The target was YigI, a bacterial medium/long-chain acyl-CoA thioesterase.

Target sequence: MVAANQAATGLPGFLGADFTEFGPGRLVARMPVRDDMLTLFGNIHGGVMAALVDHVLGCVLYPLMRRGQWAATTEFKLNYLAPVSGGDLVAESTVLAMTKRTAVVRVEVTNEGHLACVAQGTLLVVEPQPKA

Starting minibinder: MISDEKILEKAKEILSQNPYISNYESMLKILVESIKDVLNGEEDKYGVSNEQLQRFKKIIKDLQ

Predicted structure:
Amino acid sequence: MVAANQAATGLPGFLGADFTEFGPGRLVARMPVRDDMLTLFGNIHGGVMAALVDHVLGCVLYPLMRRGQWAATTEFKLNYLAPVSGGDLVAESTVLAMTKRTAVVRVEVTNEGHLACVAQGTLLVVEPQPKA
Amino acid sequence: MISDEKILEKAKEILSQNPYISNYESMLKILVESIKDVLNGEEDKYGVSNEQLQRFKKIIKDLQ
């Protein structure tokens, strides 16, 4: 497929995450852990984990929004629960609740079947500006 | 009455609003599959609340 996507540039391209589910309020992404994601101690940098979490938080709302709306992450918190040194990360993003203007999203990241990170964040659903 | 072409166009619309596109073709394929799953009543595998499912159904019917 000539139009098959190349990896995106920037941080999304660096992550190299592939979606395996993307539907109504649920997104699952798989990301191989590469050597250039590791600290000097051989574990994934916490910032790379946070980037994956932010990525899947930001993407999950789009099937639930109308044309012209967009999502802005206002905050998230995560807990690192286990070291990660290789294999794949599987990030599961789930919309827990959504009002007209806000959404709360939970993320769980597993590494080779073990829970490595949990997170929760809040997003604003931004309306396009009306022309008065 | 929803054709595969209309499903594809809706999936493209949803993705065009997303600033975090990483693997467009794979994301598009997965999203098309989820729209079809919901239209065929096979949404249980997503494990989402009925509220979010109804939001999605409303969004995918917008092309009618």

All structures and effects on binding were computed predictions, and none was measured.

## V38R

The prediction for binder change V38R was impaired binding relative to the parent (the best design so far, here the starting one), which was kept. V38, in helix 2, had rested against target P24, whereas the mutant could not be placed reliably. A long, charged side chain probably suited that small nonpolar contact poorly.

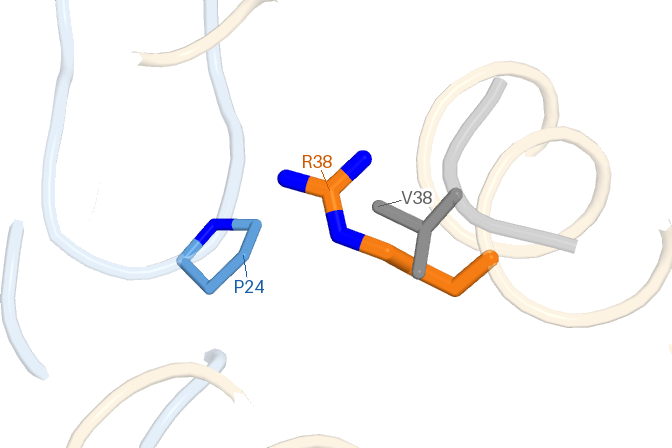
V38R beside target P24, with the old side chain in gray, the new one in orange and the target in blue. Each close-up shows one of several predicted models, with close polar atoms joined by dashes; the text follows the consensus of the predictions, so the two can differ.

## Y20L

Y20L was predicted to leave binding about unchanged and was not adopted. The loop tyrosine had lain against target G58 and C59, and leucine covered both while also reaching target H55. The aromatic ring and its hydroxyl therefore seemed dispensable.

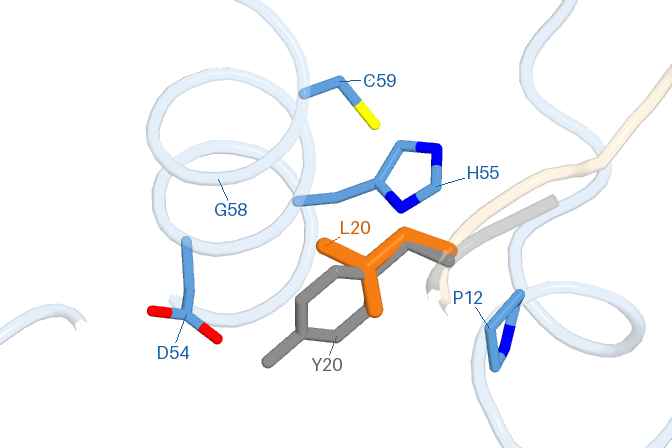
Y20L with target P12, D54, H55, G58 and C59.

## P19V and I59Y

With P19V and I59Y applied, modelled binding was reduced, and the parent stood. Binder loop residue P19 had touched target Y62, while I59, in helix 4, had met target L64, M65 and R66. No dependable complex emerged, so lost loop rigidity and added bulk both remained possible causes.

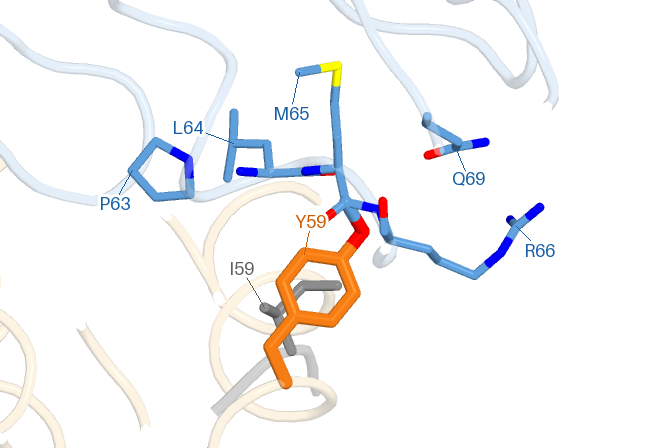
I59Y with target P63, L64, M65, R66 and Q69.

## Q52N

Set against the parent, the Q52N mutant showed superior predicted binding and replaced it. In helix 4, asparagine preserved the packing against target L64 and V95 and added a hydrogen bond to the V95 backbone. Shortening the side chain by a methylene apparently positioned its amide better, outweighing the loss of contacts between binder Q17 and target R67 and between binder V38 and target P24.

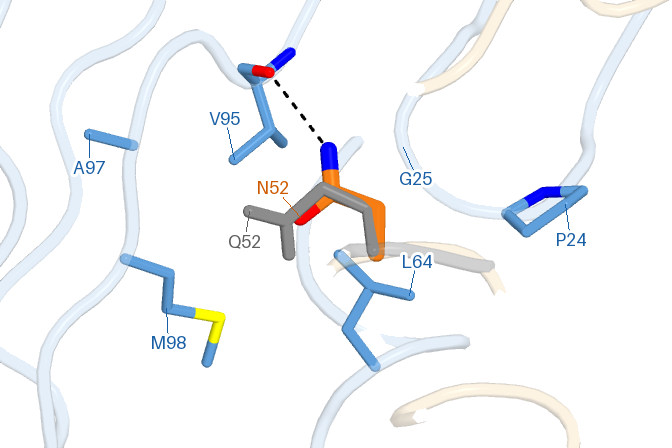
Q52N among target residues including L64, V95 and M98.

## N18S and Y24D

The computed verdict on N18S with Y24D was essentially unchanged binding, so neither was kept. Serine in the loop retained target Y62 but lost C59, and position 24, in helix 2, went from packing against target A4 to grazing A3. Binder P19 and Y20 shed contacts while Q17 and I21 gained some, suggesting a rearrangement whose effects cancelled.

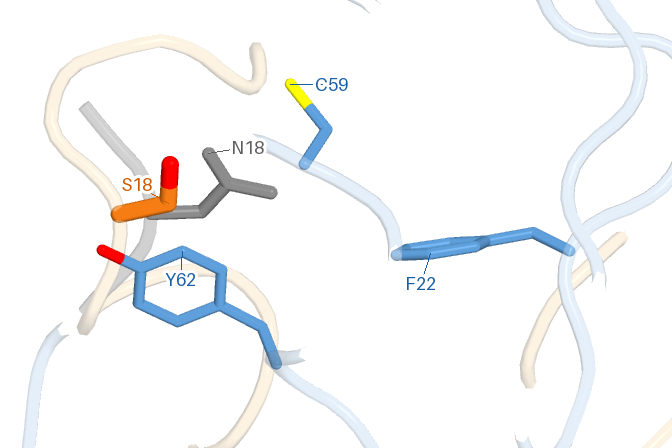
N18S with target F22, C59 and Y62.

## E13D

Model output for E13D indicated little alteration in binding, and the parent remained. In helix 1, the parent's glutamate had packed against target R67, with which the shorter aspartate formed a salt bridge. Either acid seemed an adequate partner for this positive charge.

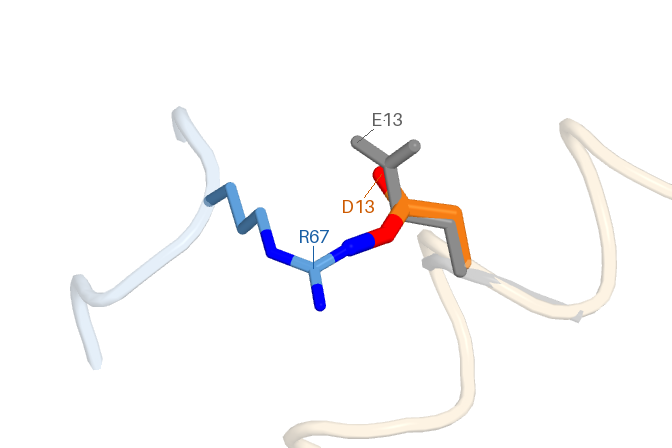
E13D beside target R67.

## P19V, Y24Q and V48L

Together, P19V, Y24Q and V48L were predicted to make a poorer binder and were dropped. The original residues had contacted target Y62, A4 and P24, respectively, but the mutant's position on the target was uncertain. Both mutants containing P19V had now fared worse, which cast suspicion on that change without isolating it.

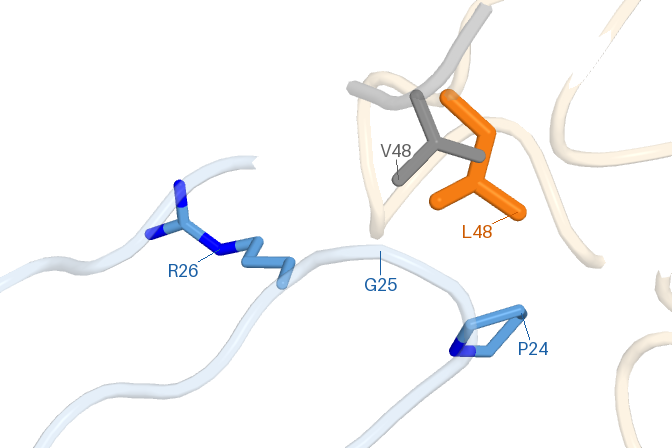
V48L with target P24, G25 and R26.

## L31I and N52D

With L31I and N52D in place, binding was expected to weaken, and the parent was retained. L31, in helix 2, had packed against target F22, and binder N52 had hydrogen-bonded to the backbone of target V95. The mutant gave no trustworthy arrangement. Aspartate lacks the amide's hydrogen-bond donor and would bring charge beside nonpolar residues, although isoleucine's different branching might also have mattered.

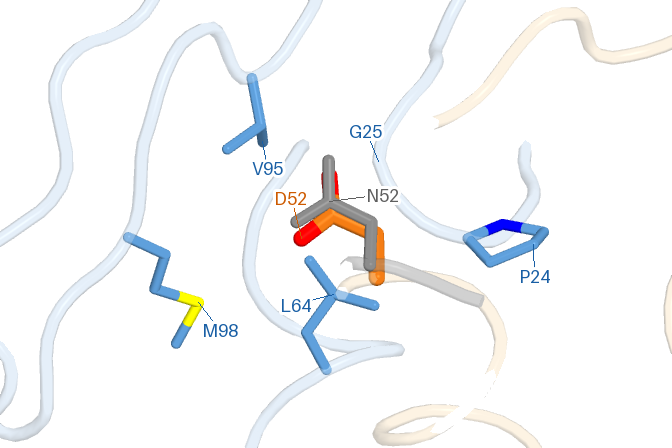
N52D with target P24, G25, L64, V95 and M98.

## Q17K, N18S and L31V

The mutant carrying Q17K, N18S and L31V was inferior to the parent in modelled binding and was set aside. K17 stayed against target Y62 and added hydrogen bonds to it and to the backbone of target M65 and R66. The smaller V31 still reached target F22. However, binder S18 and Y20 both lost target C59, so the new polar bonds may have failed to repay looser packing.

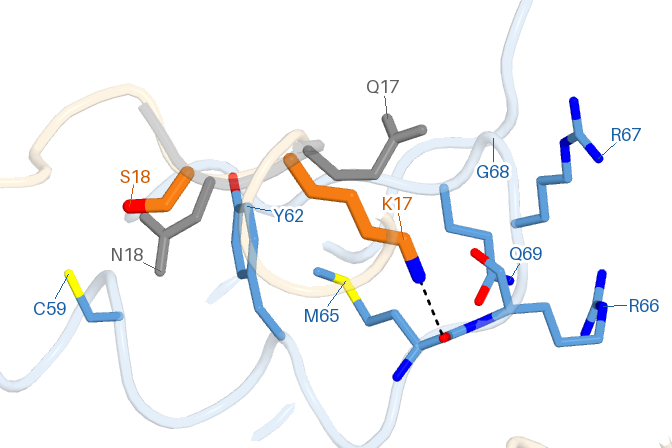
Q17K and N18S with target residues including C59, Y62, M65 and R66.

## I21P

For I21P, the predicted verdict was much the same binding, and the parent stayed. This loop position had only brushed target V2 and A8, and proline merely skimmed target M1. Nearby, binder N23 gained target A17 and F19, binder Q17 moved from target Y62 to W70, and binder I14 and N18 lost contacts, apparently an even exchange.

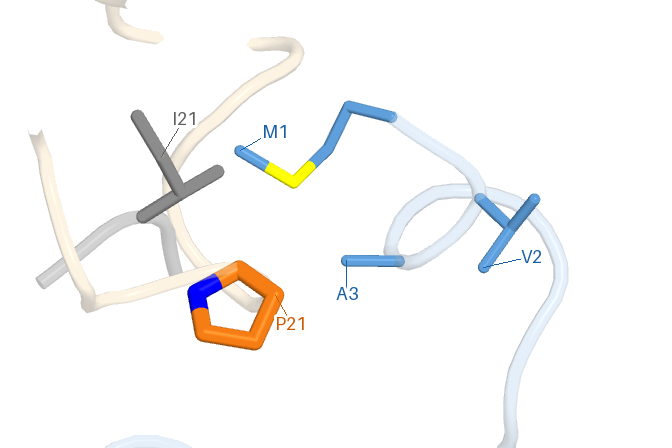
I21P with target M1, V2 and A3.

## L15I and I30W

The prediction for L15I with I30W was severely impaired binding, and both were discarded. L15, in helix 1, had touched target F22, while I30, in helix 2, had lain along the target strand from F19 to F22. No convincing complex was obtained. Tryptophan was plausibly too large for that space, though its effect was not separated from that of L15I.

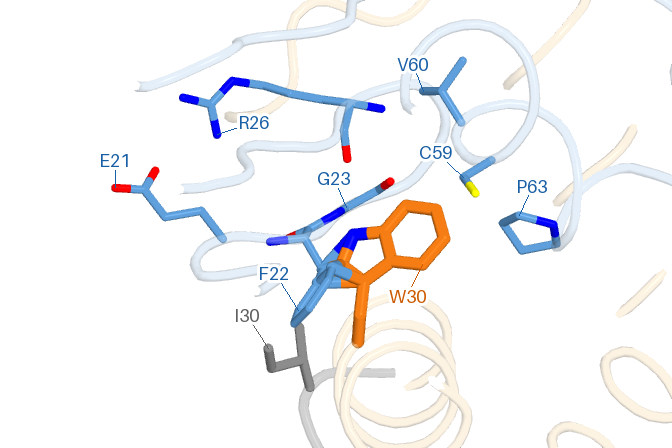
I30W with target residues including E21, F22, C59 and P63.

## I30L and R55D

I30L and R55D were predicted to yield a better binder, which became the parent. Leucine preserved the contacts along target F19 to F22, while binder M27 gained target F22 and binder Y46 gained target G23. In helix 4, D55 gave up arginine's packing against target L64 and M98 and its hydrogen bond to the M98 backbone. A better fit along the strand may have outweighed that loss, but neither change was tested alone.

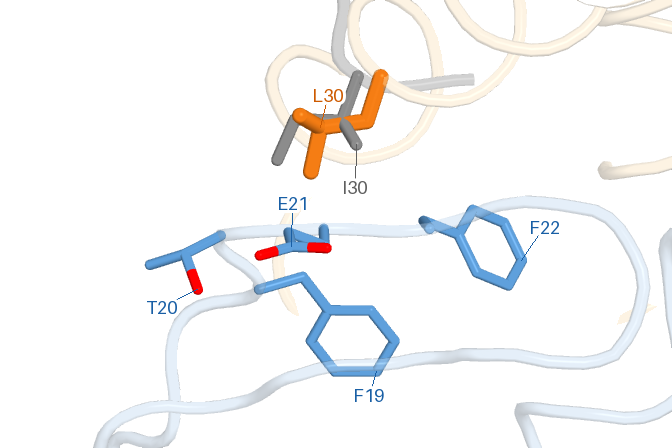
I30L with target F19, T20, E21 and F22.

## S22M and N52F

With S22M and N52F introduced, computed binding fell sharply, and neither was carried forward. Binder position 22 lost its backbone hydrogen bond with target A8, and methionine settled against target L15, A17, F19 and H55. F52 extended its packing to target L96 and A97 but forfeited the bond to V95. Broader nonpolar contact apparently could not replace well-placed hydrogen bonds.

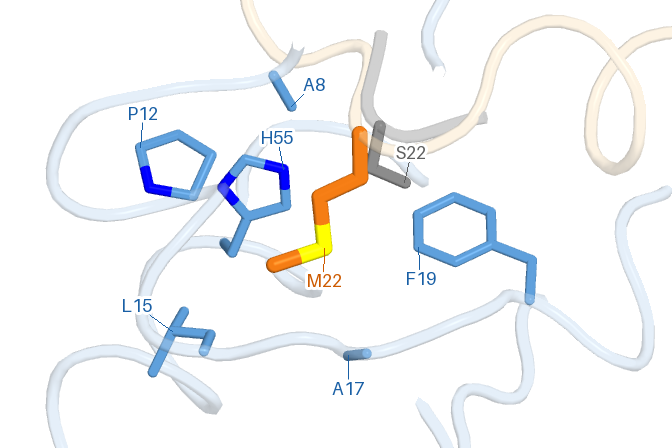
S22M with target A8, P12, L15, A17, F19 and H55.

## Q17Y and N52L

The mutant with Q17Y and N52L was far inferior in predicted binding, leaving the parent in place. Y17 leaned on target R67, abandoning the packing and hydrogen bond with target Y62. L52 still touched target V95 but lost both the bond to its backbone and the contact with target L64. Leucine resembles asparagine in shape, so the missing amide was a plausible contributor.

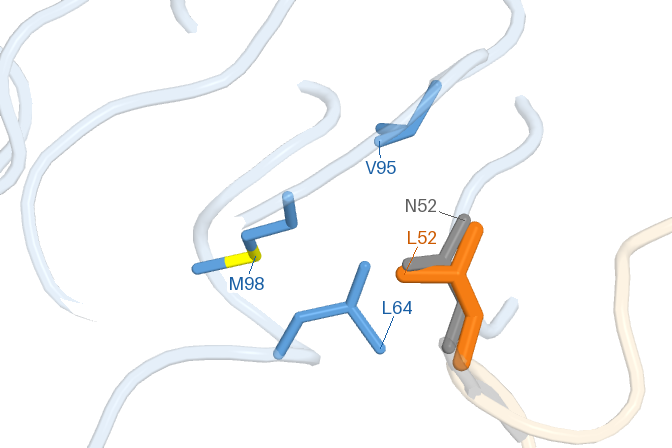
N52L with target L64, V95 and M98.

## L31A and N52F

The modelled verdict on L31A with N52F was greatly reduced binding, and the pair was rejected. Alanine kept target F22 but no longer reached P63. F52 spread across target L64 and V95 to M98, again without the backbone hydrogen bond. Every replacement of N52 had accompanied a decline, though always alongside another change.

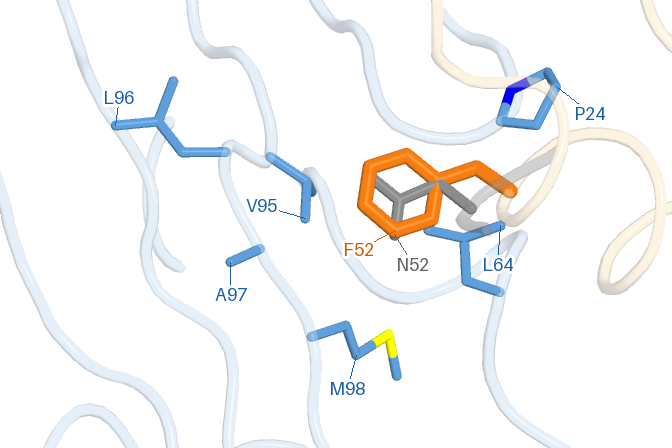
N52F with target P24, L64 and V95 to M98.

## S26K

Model output for S26K pointed to impaired binding, so serine was kept. This helix 2 residue had scarcely met target F19, whereas lysine hydrogen-bonded to the F19 backbone and formed a salt bridge with target D18. These added contacts did not explain the decline.

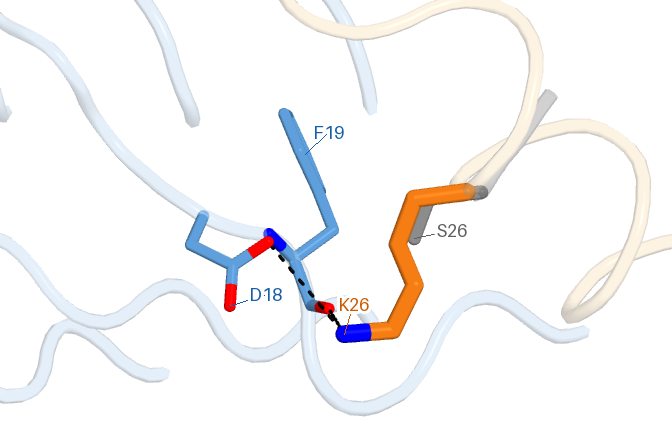
S26K with target D18 and F19.

## S16E, I21P and D55R

S16E, I21P and D55R were predicted to give a better binder than the parent, and all were kept. E16 formed a salt bridge with target R67, where serine had made no lasting contact. Unlike aspartate, the restored R55 packed against target M98 and bonded to its backbone.

P21 had no stable partner, but binder N23 again engaged target A17 and F19, now also H55, suggesting that proline reshaped the loop. Since I21P alone had been neutral in an earlier parent, the charged changes may have supplied the gain, though their shares were unresolved.

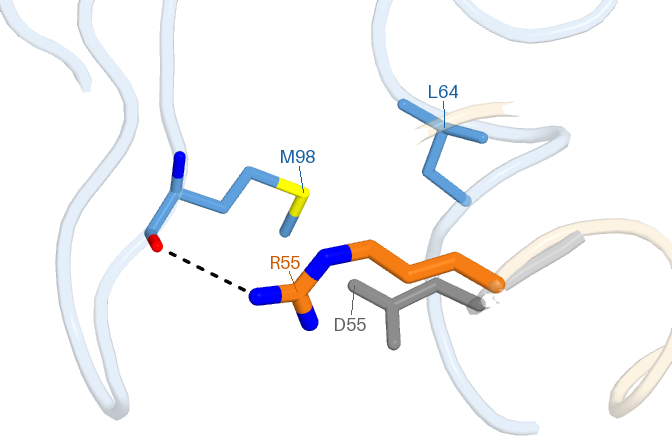
D55R with target L64 and M98.

## What the predictions favored

This mutant was the best design overall, differing from the start by S16E, I21P, I30L and Q52N. Its predicted binding was far better than the starting design's, and its interface was modelled with confidence.

Final sequence: MISDEKILEKAKEILEQNPYPSNYESMLKLLVESIKDVLNGEEDKYGVSNENLQRFKKIIKDLQ

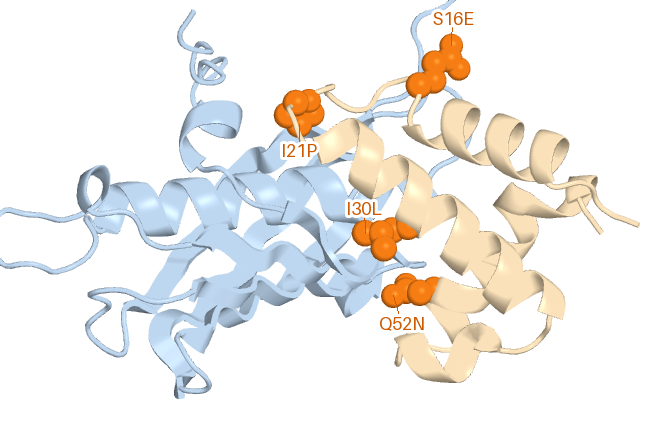
The final complex, with the target in pale blue, the binder in pale orange and side chains that differ from the start as orange spheres.

The predictions favored medium-sized nonpolar side chains at binder L15, M27, L30 and L31, gathered around target F22, with binder V48 and F56 covering target P24 and binder I14 against target Y62. Polar groups that reached the target's backbone complemented this packing: N23 to target A17, S34 to target F22, R55 to target M98 and, best supported, the short amide of N52 to target V95. Acidic residues at binder positions 13 and 16 suited target R67.

The predictions disfavored long, positive side chains at binder positions 26 and 38. On the less certain evidence of combined changes, they also argued against tryptophan at 30, valine at 19, smaller or β-branched residues at 31, and acidic or nonpolar replacements for N52, even those that touched more of the target.